# An antibody Fv against an archaeal ArsR family regulator

The target is an ArsR family transcriptional regulator from a Nitrososphaerota archaeon, or possibly one domain of it.

Target sequence: MENQKIKKAILTAMADPEMVNIINSTMYQSKSVYDIIMETKMPHTTAYRKIKWLVEQDLLVVDRICITDEGKKYSLFLSVFRSIVVKYENMKIVIETEQNIDPVNRLTERFFSL

Starting antibody Fv: VH: QVQLQESGAEVMKPGASVKISCKATGYNFTSFFMEWVKQRPGHGLEWIGEIFPGNGNTYYNEKFKGKATFTADTSSNTAYMQLSSLTSEDSAVYYCARSSHHRKYWGQGTTLTVSS VL: DIELTQSPATLSVTPGDSVSLSCRASQSVFSSLHWYQQKSHESPRLLIKYADELESGIPSRFSGSGSGTDFTLSINSVETEDFGMYFCQQKFQQPKTFGGGTKLEIK

Modelled complex:
Amino acid sequence: MENQKIKKAILTAMADPEMVNIINSTMYQSKSVYDIIMETKMPHTTAYRKIKWLVEQDLLVVDRICITDEGKKYSLFLSVFRSIVVKYENMKIVIETEQNIDPVNRLTERFFSL
Amino acid sequence: QVQLQESGAEVMKPGASVKISCKATGYNFTSFFMEWVKQRPGHGLEWIGEIFPGNGNTYYNEKFKGKATFTADTSSNTAYMQLSSLTSEDSAVYYCARSSHHRKYWGQGTTLTVSS
Amino acid sequence: DIELTQSPATLSVTPGDSVSLSCRASQSVFSSLHWYQQKSHESPRLLIKYADELESGIPSRFSGSGSGTDFTLSINSVETEDFGMYFCQQKFQQPKTFGGGTKLEIK
């Protein structure tokens, strides 16, 4: 069921404009929650909630831990996929992806800040 | 007070290599990206790429892959950029810069002149 | 790569004039567009971050607006220390490209 779980997660994310914006923002460069909020102007609580969900669904990963000038830790997030193509052919959904990250090489730590 | 001190001006012959240094003080060197930027008259500013000194990961603008190589020495808090196979197109001012969420700090710039 | 086109290339004004500088992106960068000032023989200086947020220590006569692909830096009542080069930069995706610059010069 992992293939069906990830398929459902991808379709759910692609149907949500704010999740699409998060994925677009992190597709070619890892970014903090602060960066995503400032770029997209989405509400803070929405950004934290949707980023957390995307991480839980393995659509977004923690790429790196940084600090602020004040010494507070925060995470940079990166989209797992470089591209996602959804096709409906022969009465079934086919999802084709290009990977950004090898799933085996994911960071194991999860930090949320700001 | 964050400071980035770059190495001095360089005059080089075509085909040579050069290594520009950027010594960082006043912050935790391993916890921030260090960026490199090229500036030529008439071509504006060009982002070369960045290094994260904490793990040595590098990210290059495709235009500069094979030209620029970033390293960092965490014992001396110094970032380096090596430029190889120099041509007259490499004549420019090169900046290091440190970015965070709220602030950006720049080195004073290193002038490189490549002449035959 | 995301190209940034700044216009005009040169803007000649008298102190006290108000001006607007344009930056256009080849694709949406959302609000990840940042403005720098560079005076002769100096390093660039961040003025505006995320399209419209004034950097600490920058005079309030500077302001930014726009999102997506069209961005504007405005200087209300230009002062003599404002003459120099102005660059936009997108930090939405790598490579983090710069615009070609606008030279603000005295008429």

The target's site includes a helical face (N21, N24, S25, Y34, D35, M38, E39, T40), strands (R64 to T68, K73, Y74, L76) and loop residues Y28, Q29, K31, K41 and D69. Numbering is sequential along each chain, and antibody residues are marked heavy or light.

All structures and outcomes here are computed, so they are plausible but untested. Each step is compared with the parent, the best design so far.

## The light-chain loops and their neighbors

Step 1. What does light S32K/E53V, in CDR-L1 and CDR-L2, do?

Prediction: It ranks far lower, and the parent stays. In the parent, light S32 lies against target E39 and light E53 against target M38. Lysine might complement E39 in charge yet be too long for the space, but the variant has no reliable pose to show this.

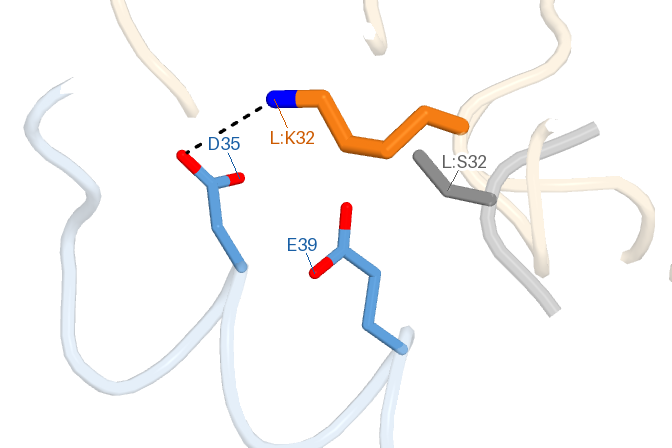
Light S32K is shown near target D35 and E39, with the old side chain gray, the new one orange and target residues blue. Each close-up shows one of several predicted models, with close polar atoms joined by dashes; only those that persist from model to model count as bonds in the text.

Step 2. How does heavy F52L with light F30W/E53L fare?

Prediction: It scores far below the parent and is dropped. Heavy F52 rests on target R64 and C66, and light F30 on target N21, E39 and T40. Shrinking one aromatic side chain and enlarging the other may spoil both fits, though no dependable complex emerges.

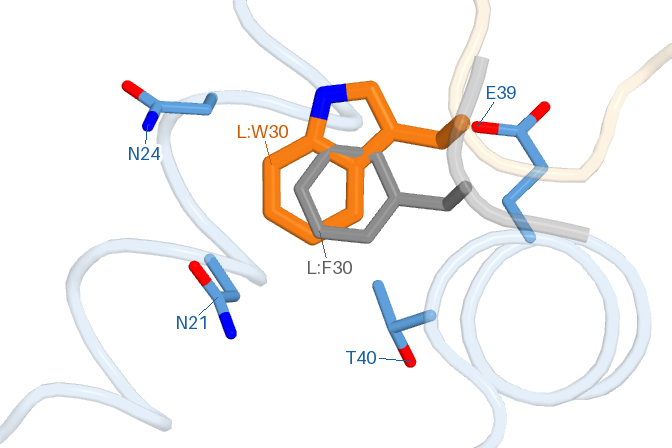
Light F30W is shown with target N21, N24, E39 and T40.

Step 3. What follows from heavy H101Q/R103K with light D52W?

Prediction: It ranks about level and is not kept. In CDR-H3, heavy Q101 preserves histidine's hydrogen bond to target S32 and its packing on target Y34 and Y74, while heavy 103 stays peripheral. Light W52 trades a salt bridge with target K41 for packing, suggesting that this charge pair is replaceable.

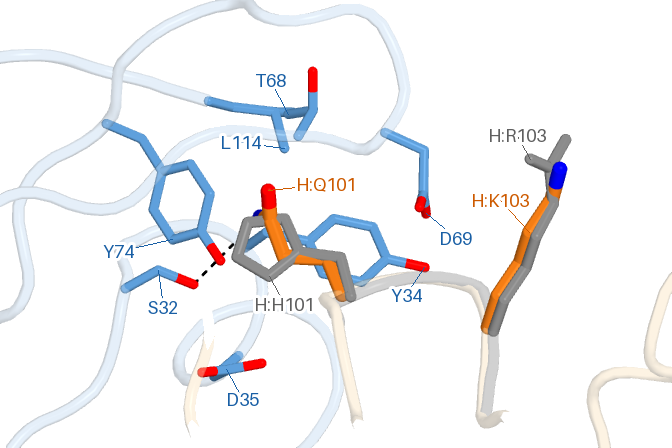
Heavy H101Q/R103K is shown with target S32, Y34, D69 and Y74.

Step 4. Where does heavy R103K with light F30G/F92H rank?

Prediction: Far lower, so the parent remains. No trustworthy pose is found. Light F92, in CDR-L3, normally lies on target S25 and hydrogen-bonds through its backbone to target K31. Since heavy R103K was tolerated in step 3, losing the light-chain phenylalanines is the likelier cause.

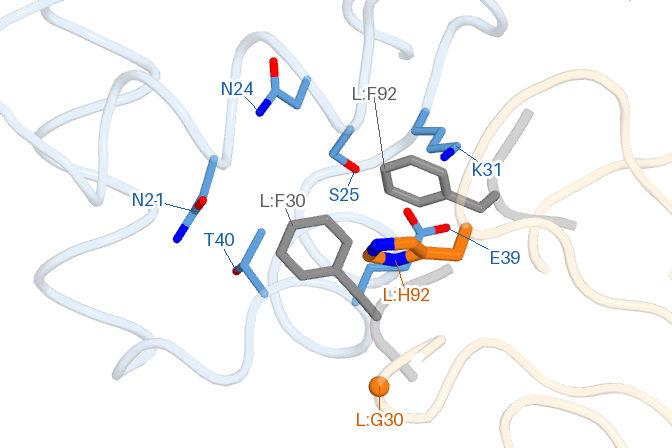
Light F30G/F92H is shown with target N21, S25, K31, E39 and T40.

Step 5. How does heavy N28S/S31T with light Y50F compare?

Prediction: It comes out far behind and is discarded. Heavy N28 and S31 touch target I67 in the parent. Light Y50 packs against target Y34, M38 and E39 and hydrogen-bonds to target D35. Phenylalanine lacks the hydroxyl suited to that carboxylate, a possible cause, but the variant's placement is uncertain and the heavy mutations may contribute.

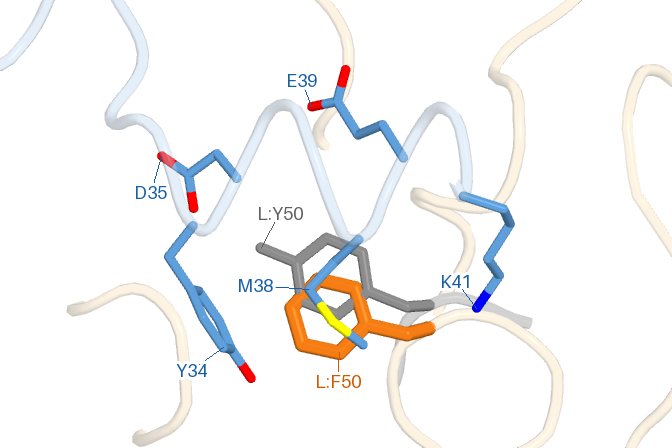
Light Y50F, overlaid on the parent's pose, is shown with target Y34, D35, M38 and E39.

Step 6. What about light Y50L/F92H?

Prediction: This pair scores far below the parent and is set aside. Leucine offers the helical face neither a ring nor a hydroxyl, and histidine puts a smaller, more polar ring by target S25. Without a credible pose, their effects cannot be separated.

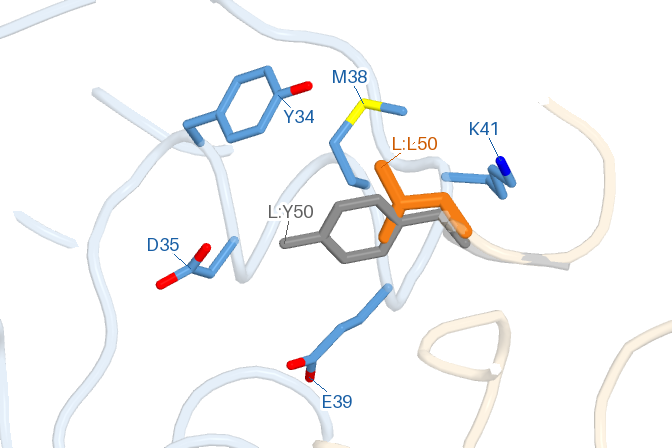
Light Y50L, overlaid on the parent's pose, is shown with target Y34, D35, M38 and E39.

## The second loops and surrounding positions

Step 7. What is the effect of heavy F32L/F52N/N55D?

Prediction: It ranks lower, leaving the parent in place. Heavy D55 turns a hydrogen bond with target R64 into a salt bridge. However, heavy L32 only grazes the target I67 to D69 stretch that phenylalanine covered, and heavy N52 gives up the packing on target R64 and C66. The new charge pair apparently cannot repay the lost surface.

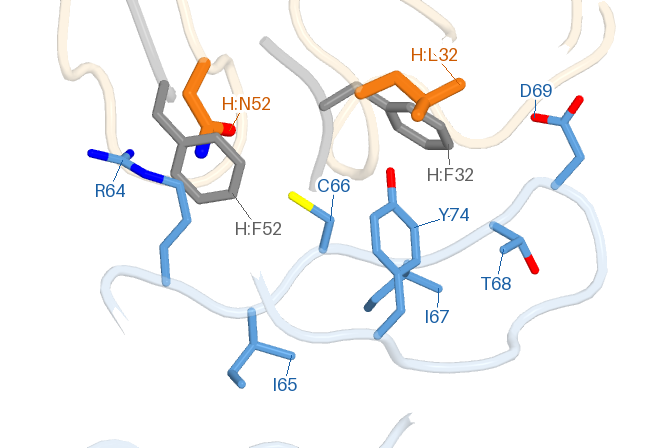
Heavy F32L/F52N is shown with target R64, C66, I67, T68 and D69.

Step 8. How does heavy Y59K with light S31K/D52N score?

Prediction: Below the parent, which is retained. Light K31 keeps the backbone hydrogen bond to target E39 and also reaches target K41. Heavy K59 loses tyrosine's hydrogen bond to target R64, and light N52 loses the salt bridge to target K41. Making the antibody more positive near these basic residues may be unfavorable.

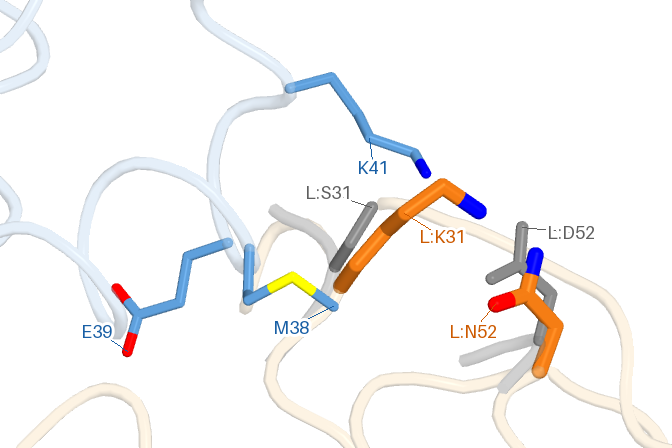
Light S31K/D52N is shown with target M38, E39 and K41.

Step 9. What happens with light Y50M/K96N?

Prediction: It falls far behind and is not adopted. Light N96 gains a hydrogen bond to target Q29. Light M50 still touches target M38 and E39 but loses the packing on target Y34 and the hydrogen bond to target D35. CDR-H3 also loses hydrogen bonds to target S32 and D69. Together, steps 5, 6 and 9 suggest that light 50 needs both ring and hydroxyl, though none changes it alone.

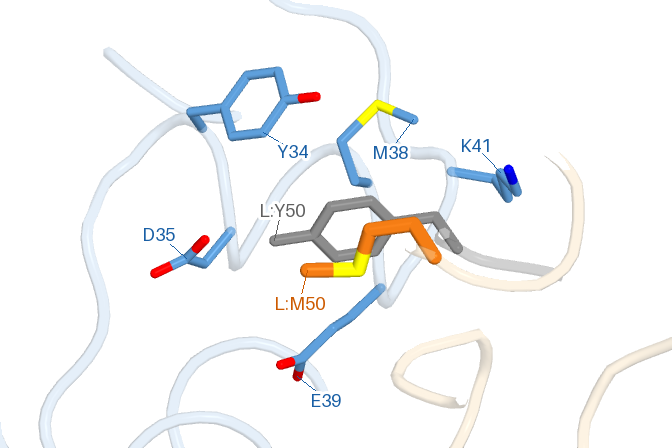
Light Y50M is shown with target Y34, D35, M38 and E39.

## The first loops and surrounding positions

Step 10. Where does heavy S31Y with light E53N land?

Prediction: It ranks higher and becomes the parent. Heavy Y31, in CDR-H1, spreads over target C66 as well as I67, while light N53 only brushes target M38 and K41. The ring's wider coverage of the strand may help, as may removing a negative charge near the acidic helix.

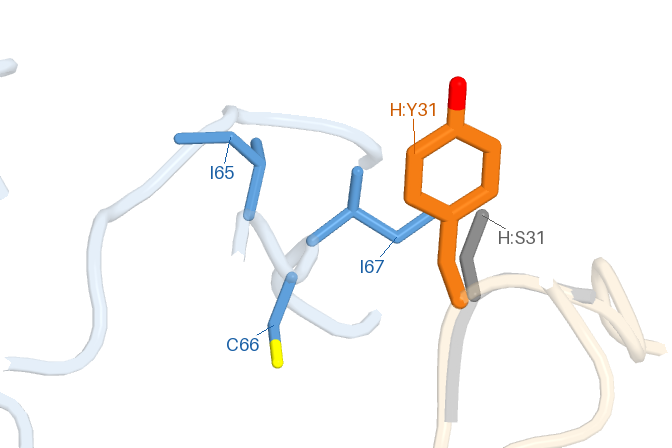
Heavy S31Y is shown with target I65, C66 and I67.

Step 11. How does heavy S100L with light S31Y/F92A do?

Prediction: It scores far below the new parent and is dropped. Leucine cannot reproduce the side-chain hydrogen bonding available to heavy S100, which bonds to target D69. Tyrosine may crowd target E39, and alanine removes the ring against target N24 and S25. These remain guesses, as the variant has no reliable pose.

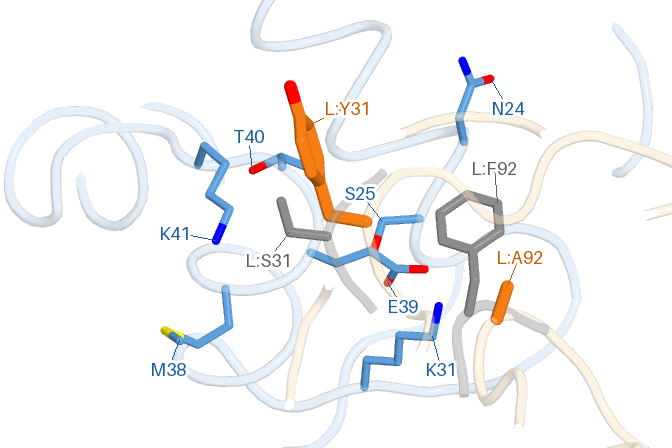
Light S31Y/F92A is shown with target N24, S25, K31 and E39.

Step 12. What does heavy F32H/F33D with light V29I bring?

Prediction: It comes out ahead, and all three mutations are carried forward. Heavy D33 forms a salt bridge with target R64, replacing phenylalanine's packing on target R64 and L76. Heavy H32 holds target I67 but releases T68, and light 29 makes no lasting contact before or after. The charge pair is the most plausible gain, despite lost hydrogen bonds from heavy Y59 to target R64 and heavy S100 to target D69.

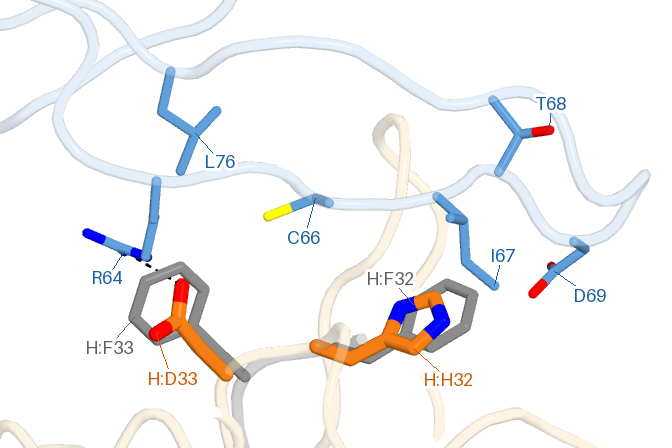
Heavy F32H/F33D is shown with target R64, I67, T68 and L76.

Step 13. How does heavy D33P/F52A with light S31G compare?

Prediction: It ranks far lower, and the parent stands. Heavy P33 and A52 hardly reach target R64, so both the salt bridge and the aromatic packing disappear. Heavy Y31 also slips off target I65 and C66. Light G31 keeps its backbone bond to target E39 but loses the packing there. The loosened hold on the strand probably matters most.

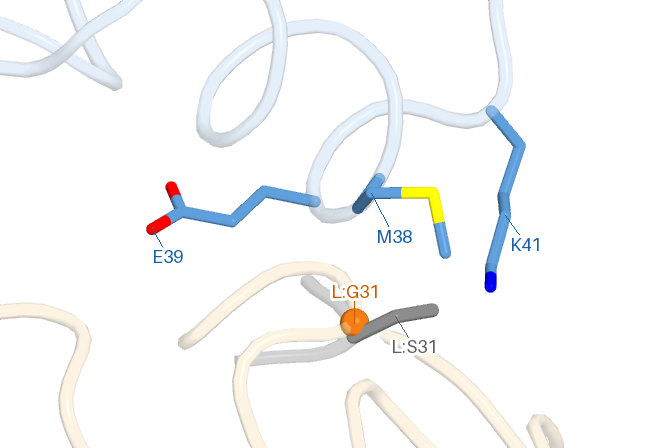
Light S31G is shown with target M38, E39 and K41.

Step 14. What comes of heavy N28I with light S31A?

Prediction: It scores about even, so the parent is unchanged. Heavy I28, although hydrophobic, makes less contact with target I67 than asparagine does. Light A31 retains both the packing and the backbone hydrogen bond with target E39, so serine's hydroxyl appears unnecessary.

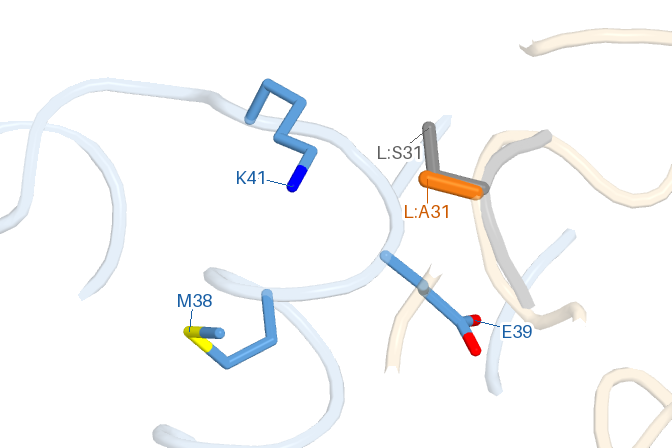
Light S31A is shown with target M38, E39 and K41.

Step 15. And heavy Y31G with light S31A?

Prediction: It ties roughly with the parent and is not kept. In this parent, heavy Y31 covers target I65, C66, I67 and K73. Glycine gives that up but forms a backbone hydrogen bond with target I67, which may compensate. Light A31 again holds target E39. Tyrosine thus seems to be only one way to engage this strand.

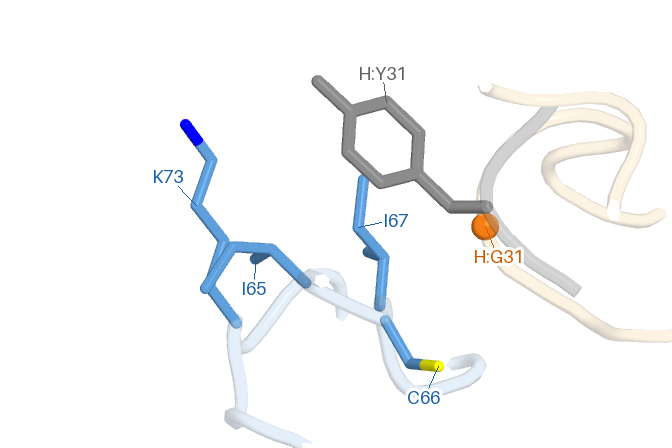
Heavy Y31G is shown with target I65, C66, I67 and K73.

## The third loops and nearby framework

Step 16. Where does heavy H102G with light S31A rank?

Prediction: About level, and the parent stays. Heavy G102 loses histidine's packing on target Y34, while light A31 behaves as before. Heavy S100 gains a hydrogen bond to target Y74 and heavy R103 settles against target D69, perhaps offsetting the loss.

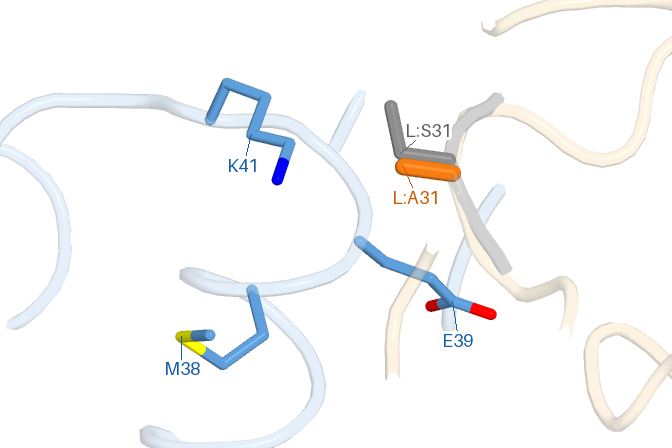
Light S31A is shown with target M38, E39 and K41.

Step 17. What results from heavy R103G with light K49N/F92W?

Prediction: It comes out neither ahead nor behind and is not adopted. Heavy R103 and framework residue light K49 only skim target D69 and Y34, respectively, and their replacements make no lasting contact. Light W92 keeps phenylalanine's contacts and extends to target E39, while packing on target I67 and M38 thins elsewhere. A larger ring seems acceptable at light 92.

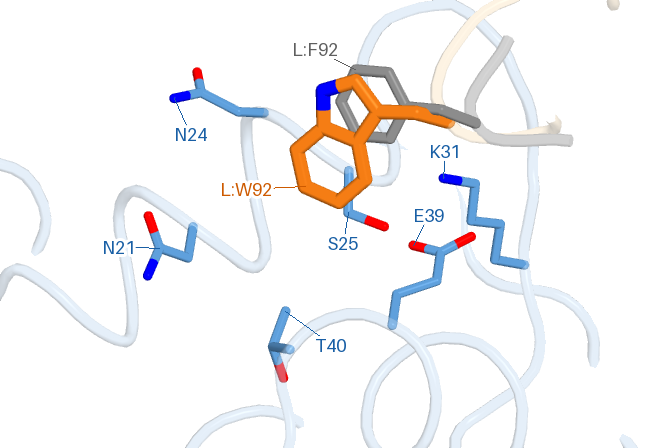
Light F92W is shown with target N24, S25, K31 and E39.

## The complete interface

The best design comes from step 12 and carries heavy S31Y/F32H/F33D and light V29I/E53N. It ranks far higher than the start, with a confidently modelled interface.

Final sequence: VH: QVQLQESGAEVMKPGASVKISCKATGYNFTYHDMEWVKQRPGHGLEWIGEIFPGNGNTYYNEKFKGKATFTADTSSNTAYMQLSSLTSEDSAVYYCARSSHHRKYWGQGTTLTVSS VL: DIELTQSPATLSVTPGDSVSLSCRASQSIFSSLHWYQQKSHESPRLLIKYADNLESGIPSRFSGSGSGTDFTLSINSVETEDFGMYFCQQKFQQPKTFGGGTKLEIK

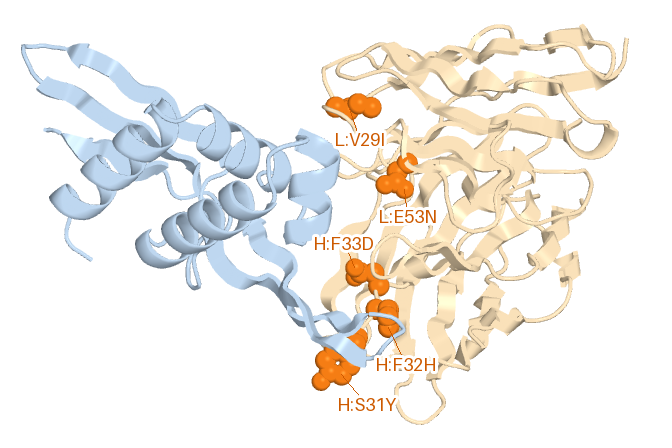
The final complex is shown with the target pale blue, the antibody pale orange and side chains that differ from the start as orange spheres.

## What this target wants

Because mutations come in groups, preferences at single positions are inferences. On the strands, the predictions favor an aspartate at heavy 33 paired with target R64, beside a phenylalanine at heavy 52 covering target R64 and C66. Heavy 31 can engage target I67 through tyrosine's ring or glycine's backbone. Heavy R98 pairs with target D69, though it is never varied.

On the helical face, they favor tyrosine at light 50, packing on target Y34, M38 and E39 and hydrogen-bonding to D35. They also favor phenylalanine at light 30, a large aromatic at light 92, and serine or alanine at light 31, whose backbone bonds to target E39. Heavy 102 and 103 look more forgiving.

The predictions argue against replacing light Y50, shrinking the rings at heavy 52, light 30 or light 92, putting bulky side chains at light 31 or 32, and adding positive charge near target R64 and K41.